The target is a ribosomal protein eL8/eL30/eS12/Gadd45 domain-containing protein from Eubacteriales.

Target sequence: MTKWRRNCWLMNDRLLSLLGLARRAGRLSLGNDPVLSSMEEGKVKLVLVCPDLSQRTLKGIESRAEAFGVPLVTIEQTMDQVSMSLGKRCGVLALNDEGFARKALTLTKTNGEDLII

Starting antibody Fv, numbered sequentially along each chain: VH: QVQLVESGGGVVRPGRSLRLSCAASGFTFSNYDMNWVRQAPGKGLEWVAYILEGDDETYYRDSVKGRFTISRDDSKNTLYLQMNSLRTEDTAVYYCARDLFPSDEDVSGPGVMAVWGLGTTVTVSS VL: DIVMTQSPLSLSVTPGEPASISCRSSQSVEYLGFLEFLDWYLQKPGHSPQLLIYLGDILHSGVPDRFSGSGSGTEYTLKISRVEAEDVGVYYCMQSLQPPYTFGQGTKLEIK

Modelled complex:
Amino acid sequence: MTKWRRNCWLMNDRLLSLLGLARRAGRLSLGNDPVLSSMEEGKVKLVLVCPDLSQRTLKGIESRAEAFGVPLVTIEQTMDQVSMSLGKRCGVLALNDEGFARKALTLTKTNGEDLII
Amino acid sequence: QVQLVESGGGVVRPGRSLRLSCAASGFTFSNYDMNWVRQAPGKGLEWVAYILEGDDETYYRDSVKGRFTISRDDSKNTLYLQMNSLRTEDTAVYYCARDLFPSDEDVSGPGVMAVWGLGTTVTVSS
Amino acid sequence: DIVMTQSPLSLSVTPGEPASISCRSSQSVEYLGFLEFLDWYLQKPGHSPQLLIYLGDILHSGVPDRFSGSGSGTEYTLKISRVEAEDVGVYYCMQSLQPPYTFGQGTKLEIK
């Protein structure tokens, strides 16, 4: 489909492409407050944080993810890359579906990243 | 409440025309790609046609190309299928179906059909 | 066109027991090497089809977790861990990778 090819570099980023589909399916929370709210509702299956997230926000989200037993991973994409692909600048995201979460974990594990529970 | 309701089916002779309508409600119709899928009596599902959001691009199965035209009127929240030169093998229940994913001008997704209408019956016989 | 082949075409299951349906595609339905554009639908008797699973293994909203999907490339499976009476109907796989979108022949599931 011709629309799929508009942002060729985004088409080659597997994780951002997956997160875009998850957002369109209503299975992605974007931003610190929506992610915390979704965790309190028991909806979150995986938390993703950008490497350029502030240390204060990271410690807060790590503490809450640990308290709720939700895995957390640091992704390679920066907040600017998230903004360009998903339309909102944020450093904290959550997948609210086991299927999307499994696919995202597979993509992060190919880079040797640890899973945080 | 998200809903799709087809109409315009009937009994016609080969070579005639019918126009099917699909009335949409409960969602922002203009944001979604739409499909027609048919099912011949006692047979399986068969995809017929697809129209992108904004009616810019259409796709058809080969057996209906040149005879069928999919179109939409976003102001009326209505999808259409104009069926010309009908054949007996076009006899089926016709469903309209909405894509799961709202369209994104920069990114297309898979053709996953999450919302289905009730169907309208087309019978083409001598 | 991508041909989708289901097996078995008919299945009779005792309530509470598992069921498994296979779908094979004539060519890979993976996009970008990791997204399986393979979906599963159920058509209950007298009803319109309903989406069960998309992208190979993602449950659609409201679908019970006794349904699961798996597979990659050209081989896909739908499993029901414990069949219930409401699961009766015809199951279809469909590739959503490229037009023309194509369905398998269907698998009729019945209760013994």

All structures and binding effects described here are computed predictions, not measurements.

## Variant 1: three CDR-H3 neighbours

The edits are heavy-chain valine 107 to isoleucine, serine 108 to glutamate and glycine 109 to leucine. Val107 makes a backbone hydrogen bond to target Arg24, Ser108 rests against target Trp4, and Gly109 only grazes the target.

Predicted binding is about unchanged, so the starting design remains the running best. Ile107 trades the hydrogen bond for contact with target Met11 and Gly20, while heavy-chain Asp104 gains a salt bridge to Arg24. Gains and losses may cancel.

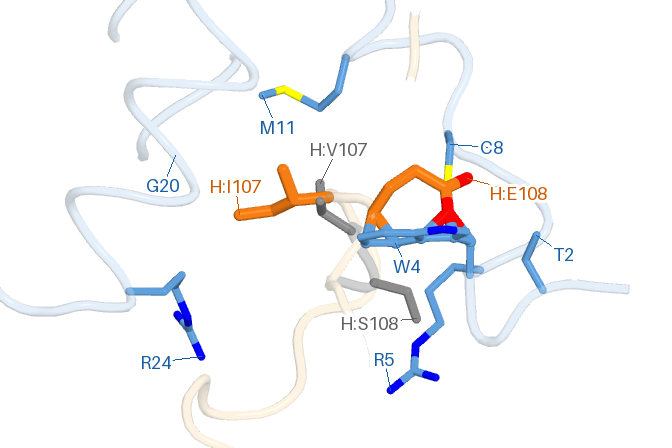
Heavy-chain serine 108 to glutamate and valine 107 to isoleucine (old side chains gray, new orange), with target Trp4, Met11, Gly20 and Arg24 in blue. Throughout, dashed lines are the polar contacts of just the one model drawn; a bond that most other predictions lack is treated as absent in the text.

## Variant 2: glutamines in CDR-L2

Heavy-chain aspartate 104 to glutamate joins light-chain tyrosine 31 to valine, leucine 55 to glutamine and aspartate 57 to glutamine. The first three contact target Arg24, Trp4 and Phe100 respectively, and Asp57 forms salt bridges with target Arg102 and Lys103.

The variant comes out far behind in the prediction. It cannot be placed reliably, perhaps because CDR-L2 loses both a hydrophobic contact and a complementary charge.

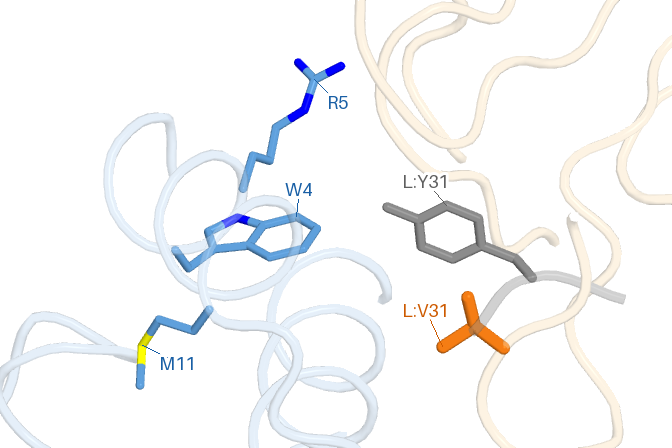
Light-chain tyrosine 31 to valine, with target Trp4, Arg5 and Met11.

## Variant 3: aspartate in CDR-H3

Heavy-chain phenylalanine 101 to aspartate accompanies light-chain glycine 33 to glutamine and isoleucine 58 to leucine. Phe101 covers target Leu21, Arg24 and Ala25, Gly33 brushes target Arg14, and Ile58 lies against target Gly99, Phe100 and Lys103.

Predicted binding is much weaker. Leu58 keeps those partners, but Asp101 makes only a backbone bond to target Gly26, and the antibody shifts. A charge probably suits the ring's largely nonpolar site poorly.

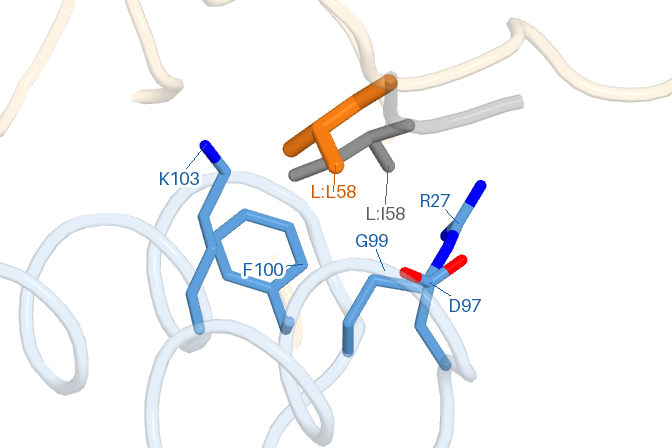
Light-chain isoleucine 58 to leucine, with target Gly99, Phe100 and Lys103.

## Variant 4: two aromatics and a lysine

Heavy-chain serine 103 to tryptophan and proline 110 to tyrosine replace marginal contacts, while light-chain tyrosine 31 to lysine replaces a partner of target Trp4.

This combination falls behind in the prediction. Trp103 reaches target Arg5 and Lys31 target Leu10, but the antibody shifts and heavy-chain Val107 loses its bond to Arg24. The bulky rings may reshape CDR-H3.

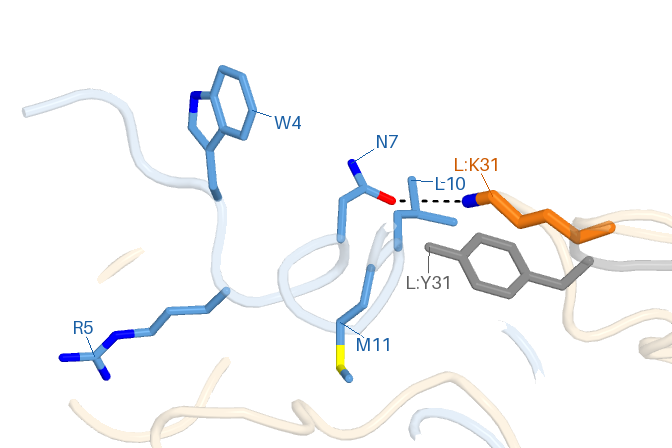
Light-chain tyrosine 31 to lysine, with target Trp4, Arg5 and Leu10.

## Variant 5: light-chain aromatics

The light-chain edits are tyrosine 31 to leucine, tyrosine 54 to phenylalanine, isoleucine 58 to tyrosine and serine 61 to tyrosine. Tyr31 touches target Trp4, Tyr54 and Ile58 touch target Phe100, and Ser61 grazes target Arg27.

Predicted binding is far weaker, with no dependable placement. Crowding around Phe100 is possible, but no single edit can be blamed.

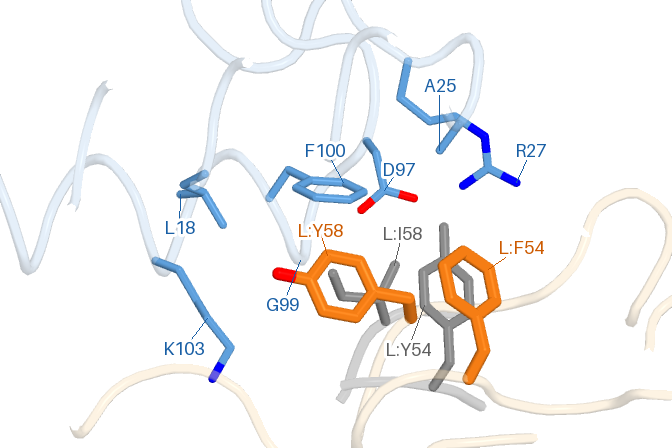
Light-chain isoleucine 58 to tyrosine and tyrosine 54 to phenylalanine, with target Gly99, Phe100 and Lys103.

## Variant 6: across three loops

Heavy-chain aspartate 55 to glycine, threonine 58 to lysine and valine 107 to isoleucine come with light-chain leucine 32 to asparagine. The first two lack stable contacts; the others make backbone hydrogen bonds to target Arg24 and Arg14 respectively.

The prediction puts the variant about level, and the running best stays. Both bonds survive, plausibly because backbone bonds can tolerate different side chains. Ile107 adds contact with target Asn7, while light-chain Phe34 loses target Leu18.

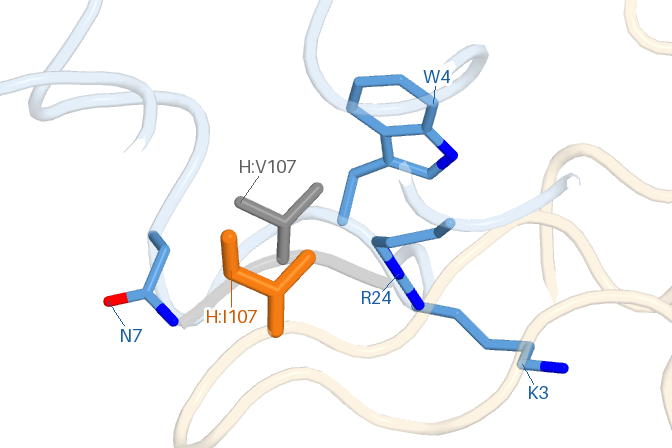
Heavy-chain valine 107 to isoleucine, with target Asn7 and Arg24.

## Variant 7: smaller side chains

Heavy-chain tyrosine 59 to serine and phenylalanine 101 to proline join light-chain leucine 55 to glycine. Tyr59 skims target Met1, Phe101 covers the target's Leu21 patch, and Leu55 meets target Phe100.

The variant lands far behind in the prediction and has no reliable binding position. Stripping hydrophobic bulk from two patches is the likely cause.

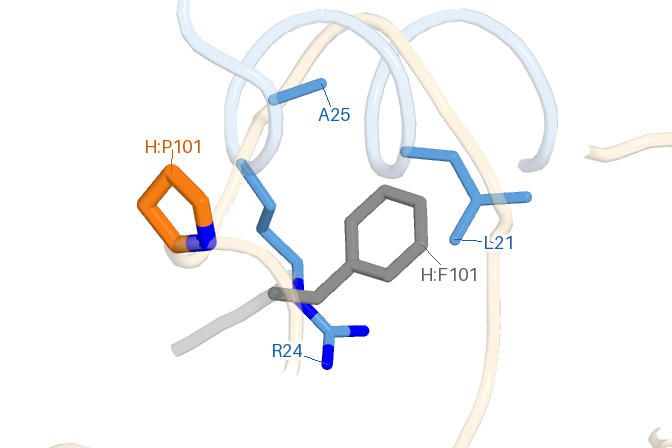
Heavy-chain phenylalanine 101 to proline, overlaid on the earlier pose, with target Leu21, Arg24 and Ala25.

## Variant 8: four glancing contacts

Heavy-chain glutamate 57 to aspartate accompanies light-chain glycine 33 to alanine, leucine 35 to glutamine and serine 61 to aspartate. All four touch the target only lightly, Leu35 near target Leu18 and Leu21.

Predicted binding is much weaker, despite a new salt bridge from Asp61 to target Arg27. The contacts do not explain this, though polar glutamine may sit badly beside two leucines.

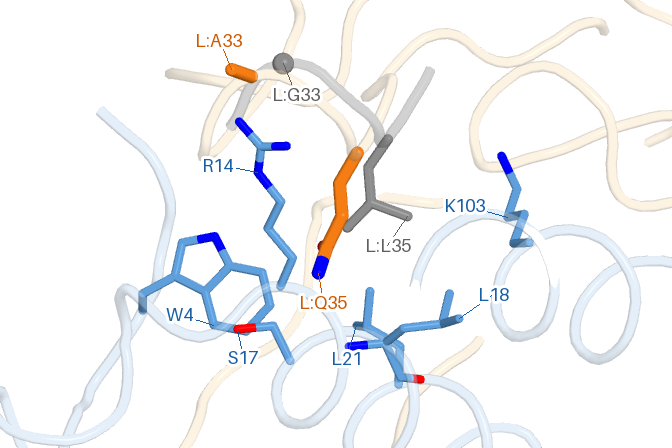
Light-chain leucine 35 to glutamine and glycine 33 to alanine, with target Arg14, Leu18 and Leu21.

## Variant 9: prolines and acids

Heavy-chain proline 102 to glutamine, glycine 109 to aspartate and proline 110 to leucine join light-chain isoleucine 58 to glutamate. Pro102 holds target Arg24, Gly109 and Pro110 graze target Leu21, and Ile58 lies against target Phe100.

The variant comes out behind in the prediction. Gln102 keeps backbone bonding to Arg24. Glu58 pairs with target Lys103 but approaches target Asp97, and light-chain Glu36 loses its own Lys103 bridge. Repulsion and lost contacts may outweigh the new pairing.

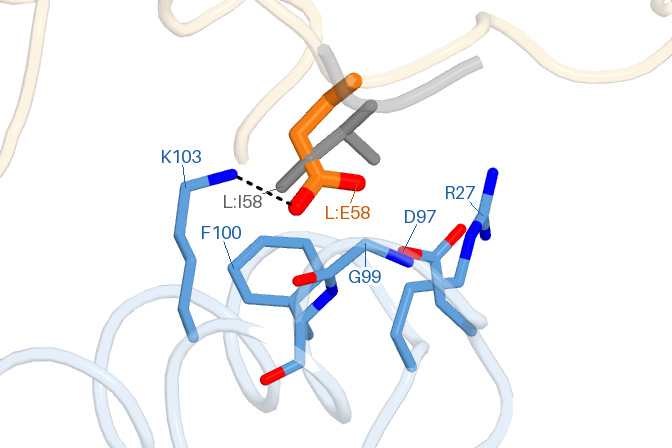
Light-chain isoleucine 58 to glutamate, with target Asp97, Phe100 and Lys103.

## Variant 10: a CDR-H2 charge reversal

Heavy-chain glutamate 57 to arginine comes with light-chain tyrosine 31 to phenylalanine and glycine 33 to leucine. Only Tyr31 has a substantial contact, with target Trp4.

Predicted binding is weaker. Phe31 finds no stable partner, and Arg57 sits near the like-charged target Arg6; either could contribute.

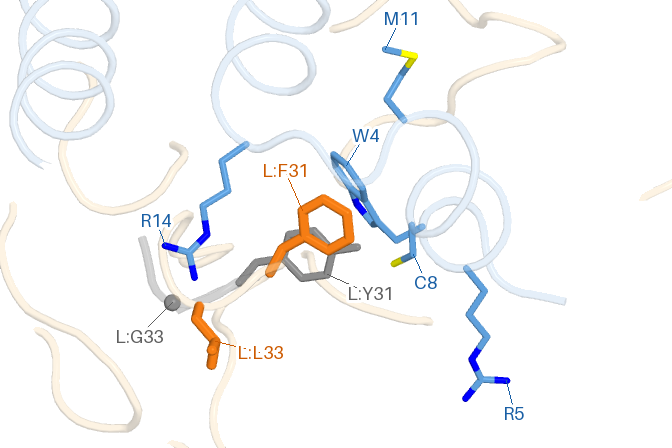
Light-chain tyrosine 31 to phenylalanine and glycine 33 to leucine, with target Trp4 and Arg14.

## Variant 11: around target Arg24

The heavy-chain edits are proline 102 to arginine, valine 107 to isoleucine and glycine 109 to leucine. Pro102 and Val107 make backbone bonds to target Arg24, which Gly109 merely brushes.

Predicted binding is stronger, and all three edits enter the running best. Arg102 bonds backbone to backbone with Arg24, Leu109 packs against it, and heavy-chain Asp104 adds a salt bridge. Ile107 meets target Trp9 and Gly20. Fuller enclosure of Arg24 probably helps. Comparison with variant 1 hints at a role for the arginine, but that variant also differs at position 108.

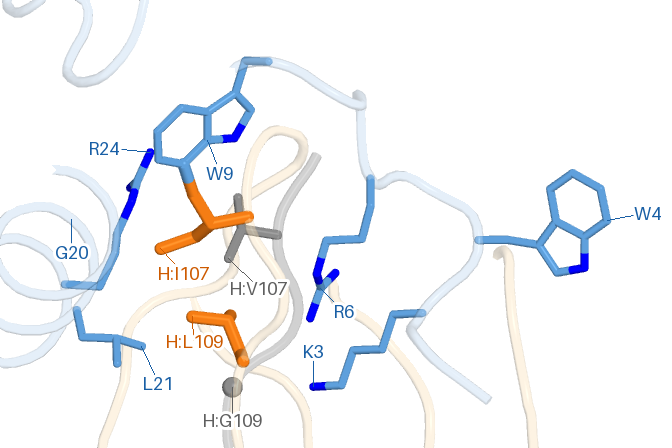
Heavy-chain valine 107 to isoleucine and glycine 109 to leucine, with target Trp9, Gly20 and Arg24.

## Variant 12: CDR-L1 and CDR-L2

The light-chain edits are phenylalanine 34 to valine, leucine 59 to phenylalanine and serine 61 to arginine. Phe34 lies against target Arg14 and Leu107; the others hardly reach the target.

The prediction places this variant behind. Val34 keeps Leu107 and gains target Lys103 and Thr106 but loses Arg14, suggesting that valine is too short to span the site.

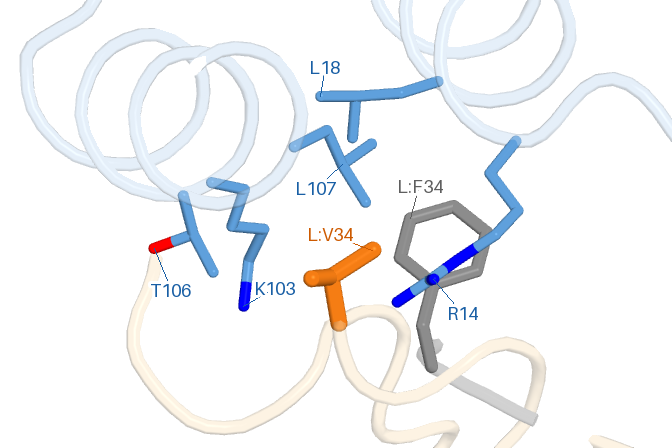
Light-chain phenylalanine 34 to valine, with target Arg14, Thr106 and Leu107.

## Variant 13: revisiting CDR-H3

The heavy-chain edits are arginine 102 to proline, isoleucine 107 to threonine and leucine 109 to glycine. Arg102 and Leu109 contact target Arg24, and Ile107 contacts target Trp9 and Gly20.

Predicted binding weakens. Thr107 hydrogen-bonds to Arg24, but the packing from position 109 and the heavy-chain Asp104 salt bridge disappear. One hydrogen bond apparently cannot replace them.

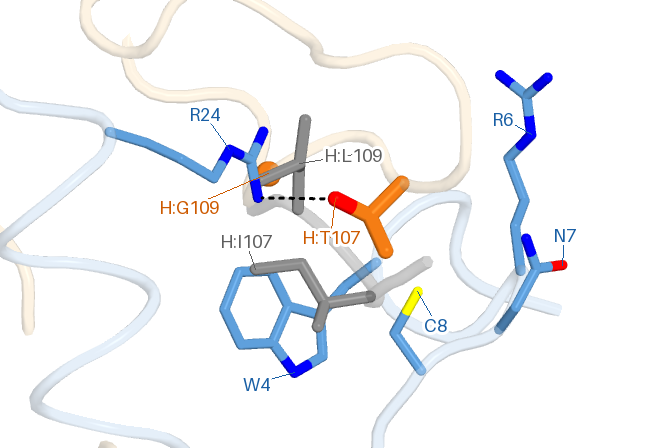
Heavy-chain isoleucine 107 to threonine and leucine 109 to glycine, with target Trp4, Asn7 and Arg24.

## Variant 14: CDR-H3 and CDR-L1

Heavy-chain glutamate 105 to proline, serine 108 to glutamate and valine 112 to threonine join light-chain tyrosine 31 to leucine. In the running best, Glu105 and Ser108 graze target Arg6, while Val112 and Tyr31 lack stable contacts.

The variant comes out ahead in the prediction and becomes the running best. Glu108 packs against target Lys3 and Leu31 against target Trp4, although light-chain Glu36 loses its salt bridge. A closer fit to the target's N-terminus may explain the gain. Both edits appear without benefit in earlier variants (1 and 5), so their context may matter.

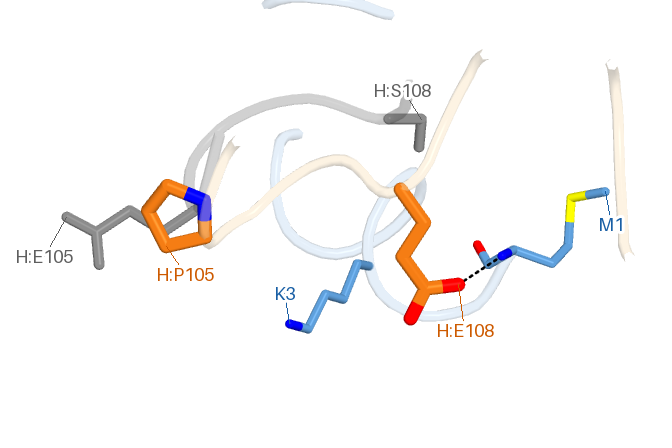
Heavy-chain serine 108 to glutamate and glutamate 105 to proline, with target Met1 and Lys3.

## Variant 15: polar replacements

Heavy-chain leucine 100 to asparagine accompanies light-chain phenylalanine 34 to aspartate and leucine 55 to aspartate. Leu100 skims target Ala25, Phe34 spans target Arg14, Leu18 and Leu107, and Leu55 meets target Phe100.

Predicted binding is far weaker, and the placement is uncertain. Despite nearby positive charges, these sites probably need hydrophobic cover, since burying a carboxylate is costly.

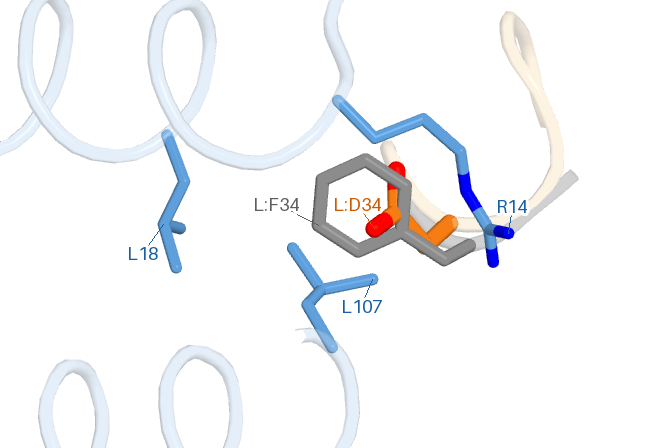
Light-chain phenylalanine 34 to aspartate, overlaid on the earlier pose, with target Arg14, Leu18 and Leu107.

## Variant 16: neutral replacements

Heavy-chain glutamate 57 to isoleucine and arginine 102 to glycine join light-chain aspartate 57 to asparagine. The glutamate has no stable partner, the arginine holds target Arg24, and the aspartate pairs with target Lys103.

This variant falls behind in the prediction. The antibody shifts, and Gly102 and Asn57 scarcely reach those partners. Light-chain Glu36 regains its Lys103 bridge, apparently without making up the loss.

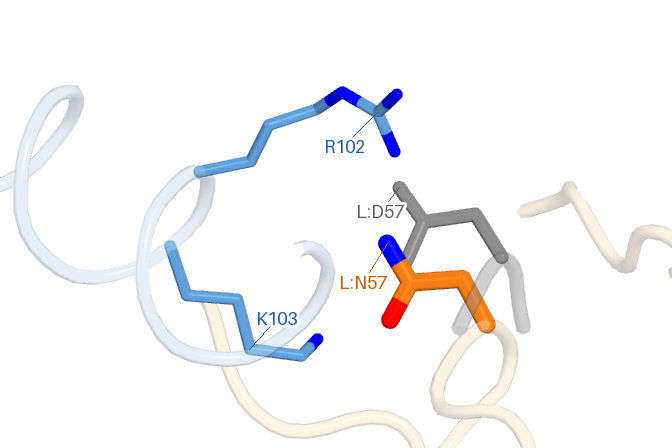
Light-chain aspartate 57 to asparagine, with target Arg102 and Lys103.

## Variant 17: changing side-chain shapes

Heavy-chain phenylalanine 101 to valine, aspartate 104 to threonine and leucine 109 to proline accompany light-chain isoleucine 58 to phenylalanine. The first three touch target Arg24, Leu109 now only lightly, and Ile58 rests against target Phe100.

Predicted binding is much weaker. Val101, Thr104 and Phe58 keep the same partners, so their contacts explain little. Elsewhere, CDR-L1 gains target Trp9 but loses target Trp4, Met11 and Leu21, suggesting a poorer overall fit.

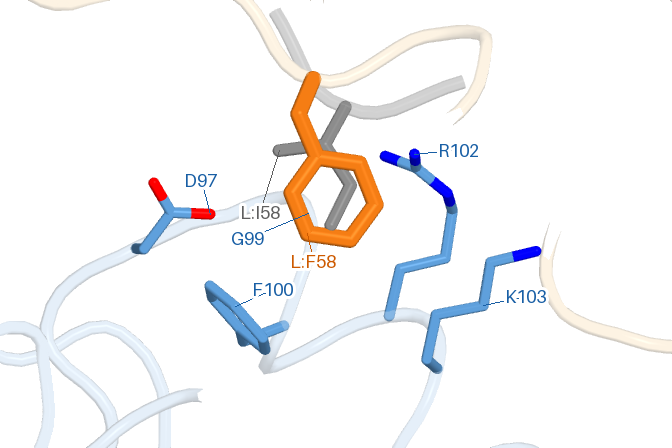
Light-chain isoleucine 58 to phenylalanine, with target Gly99, Phe100 and Lys103.

## The final design

Variant 14 is the overall best, far ahead of the start in the prediction. It carries heavy-chain Arg102, Pro105, Ile107, Glu108, Leu109 and Thr112, plus light-chain Leu31.

Final sequence: VH: QVQLVESGGGVVRPGRSLRLSCAASGFTFSNYDMNWVRQAPGKGLEWVAYILEGDDETYYRDSVKGRFTISRDDSKNTLYLQMNSLRTEDTAVYYCARDLFRSDPDIELPGTMAVWGLGTTVTVSS VL: DIVMTQSPLSLSVTPGEPASISCRSSQSVELLGFLEFLDWYLQKPGHSPQLLIYLGDILHSGVPDRFSGSGSGTEYTLKISRVEAEDVGVYYCMQSLQPPYTFGQGTKLEIK

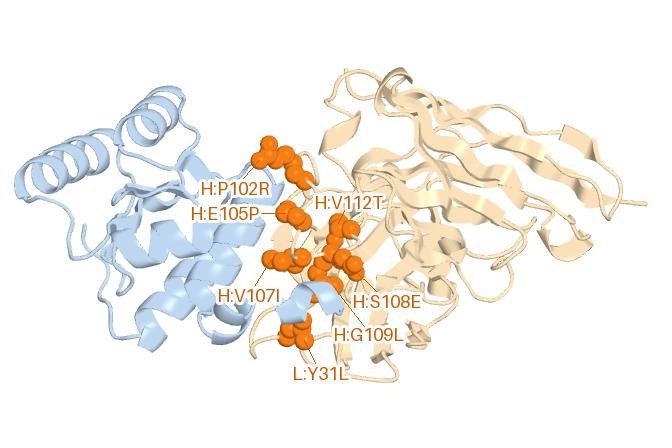
The final complex, with the target pale blue, the antibody pale orange and side chains that differ from the start as orange spheres.

## What this target wants

The predictions favor a CDR-H3 that surrounds target Arg24, with an aromatic ring at heavy-chain 101, arginine at 102, aspartate at 104 and larger aliphatic residues at 107 and 109. In that setting, heavy-chain Glu108 and light-chain Leu31 appear to suit target Lys3 and Trp4.

They also favor a large hydrophobic residue at light-chain 34, between target Arg14, Leu18 and Leu107. Light-chain Tyr54, Leu55 and Ile58 provide nonpolar cover for target Phe100, and an acid at light-chain 57 pairs with target Lys103.

The predictions disfavor shrinking or charging these hydrophobic contacts, and placing like charges beside target Asp97 or Arg6. A new salt bridge does not guarantee stronger predicted binding. Because the edits come in groups, each single-position preference remains an inference.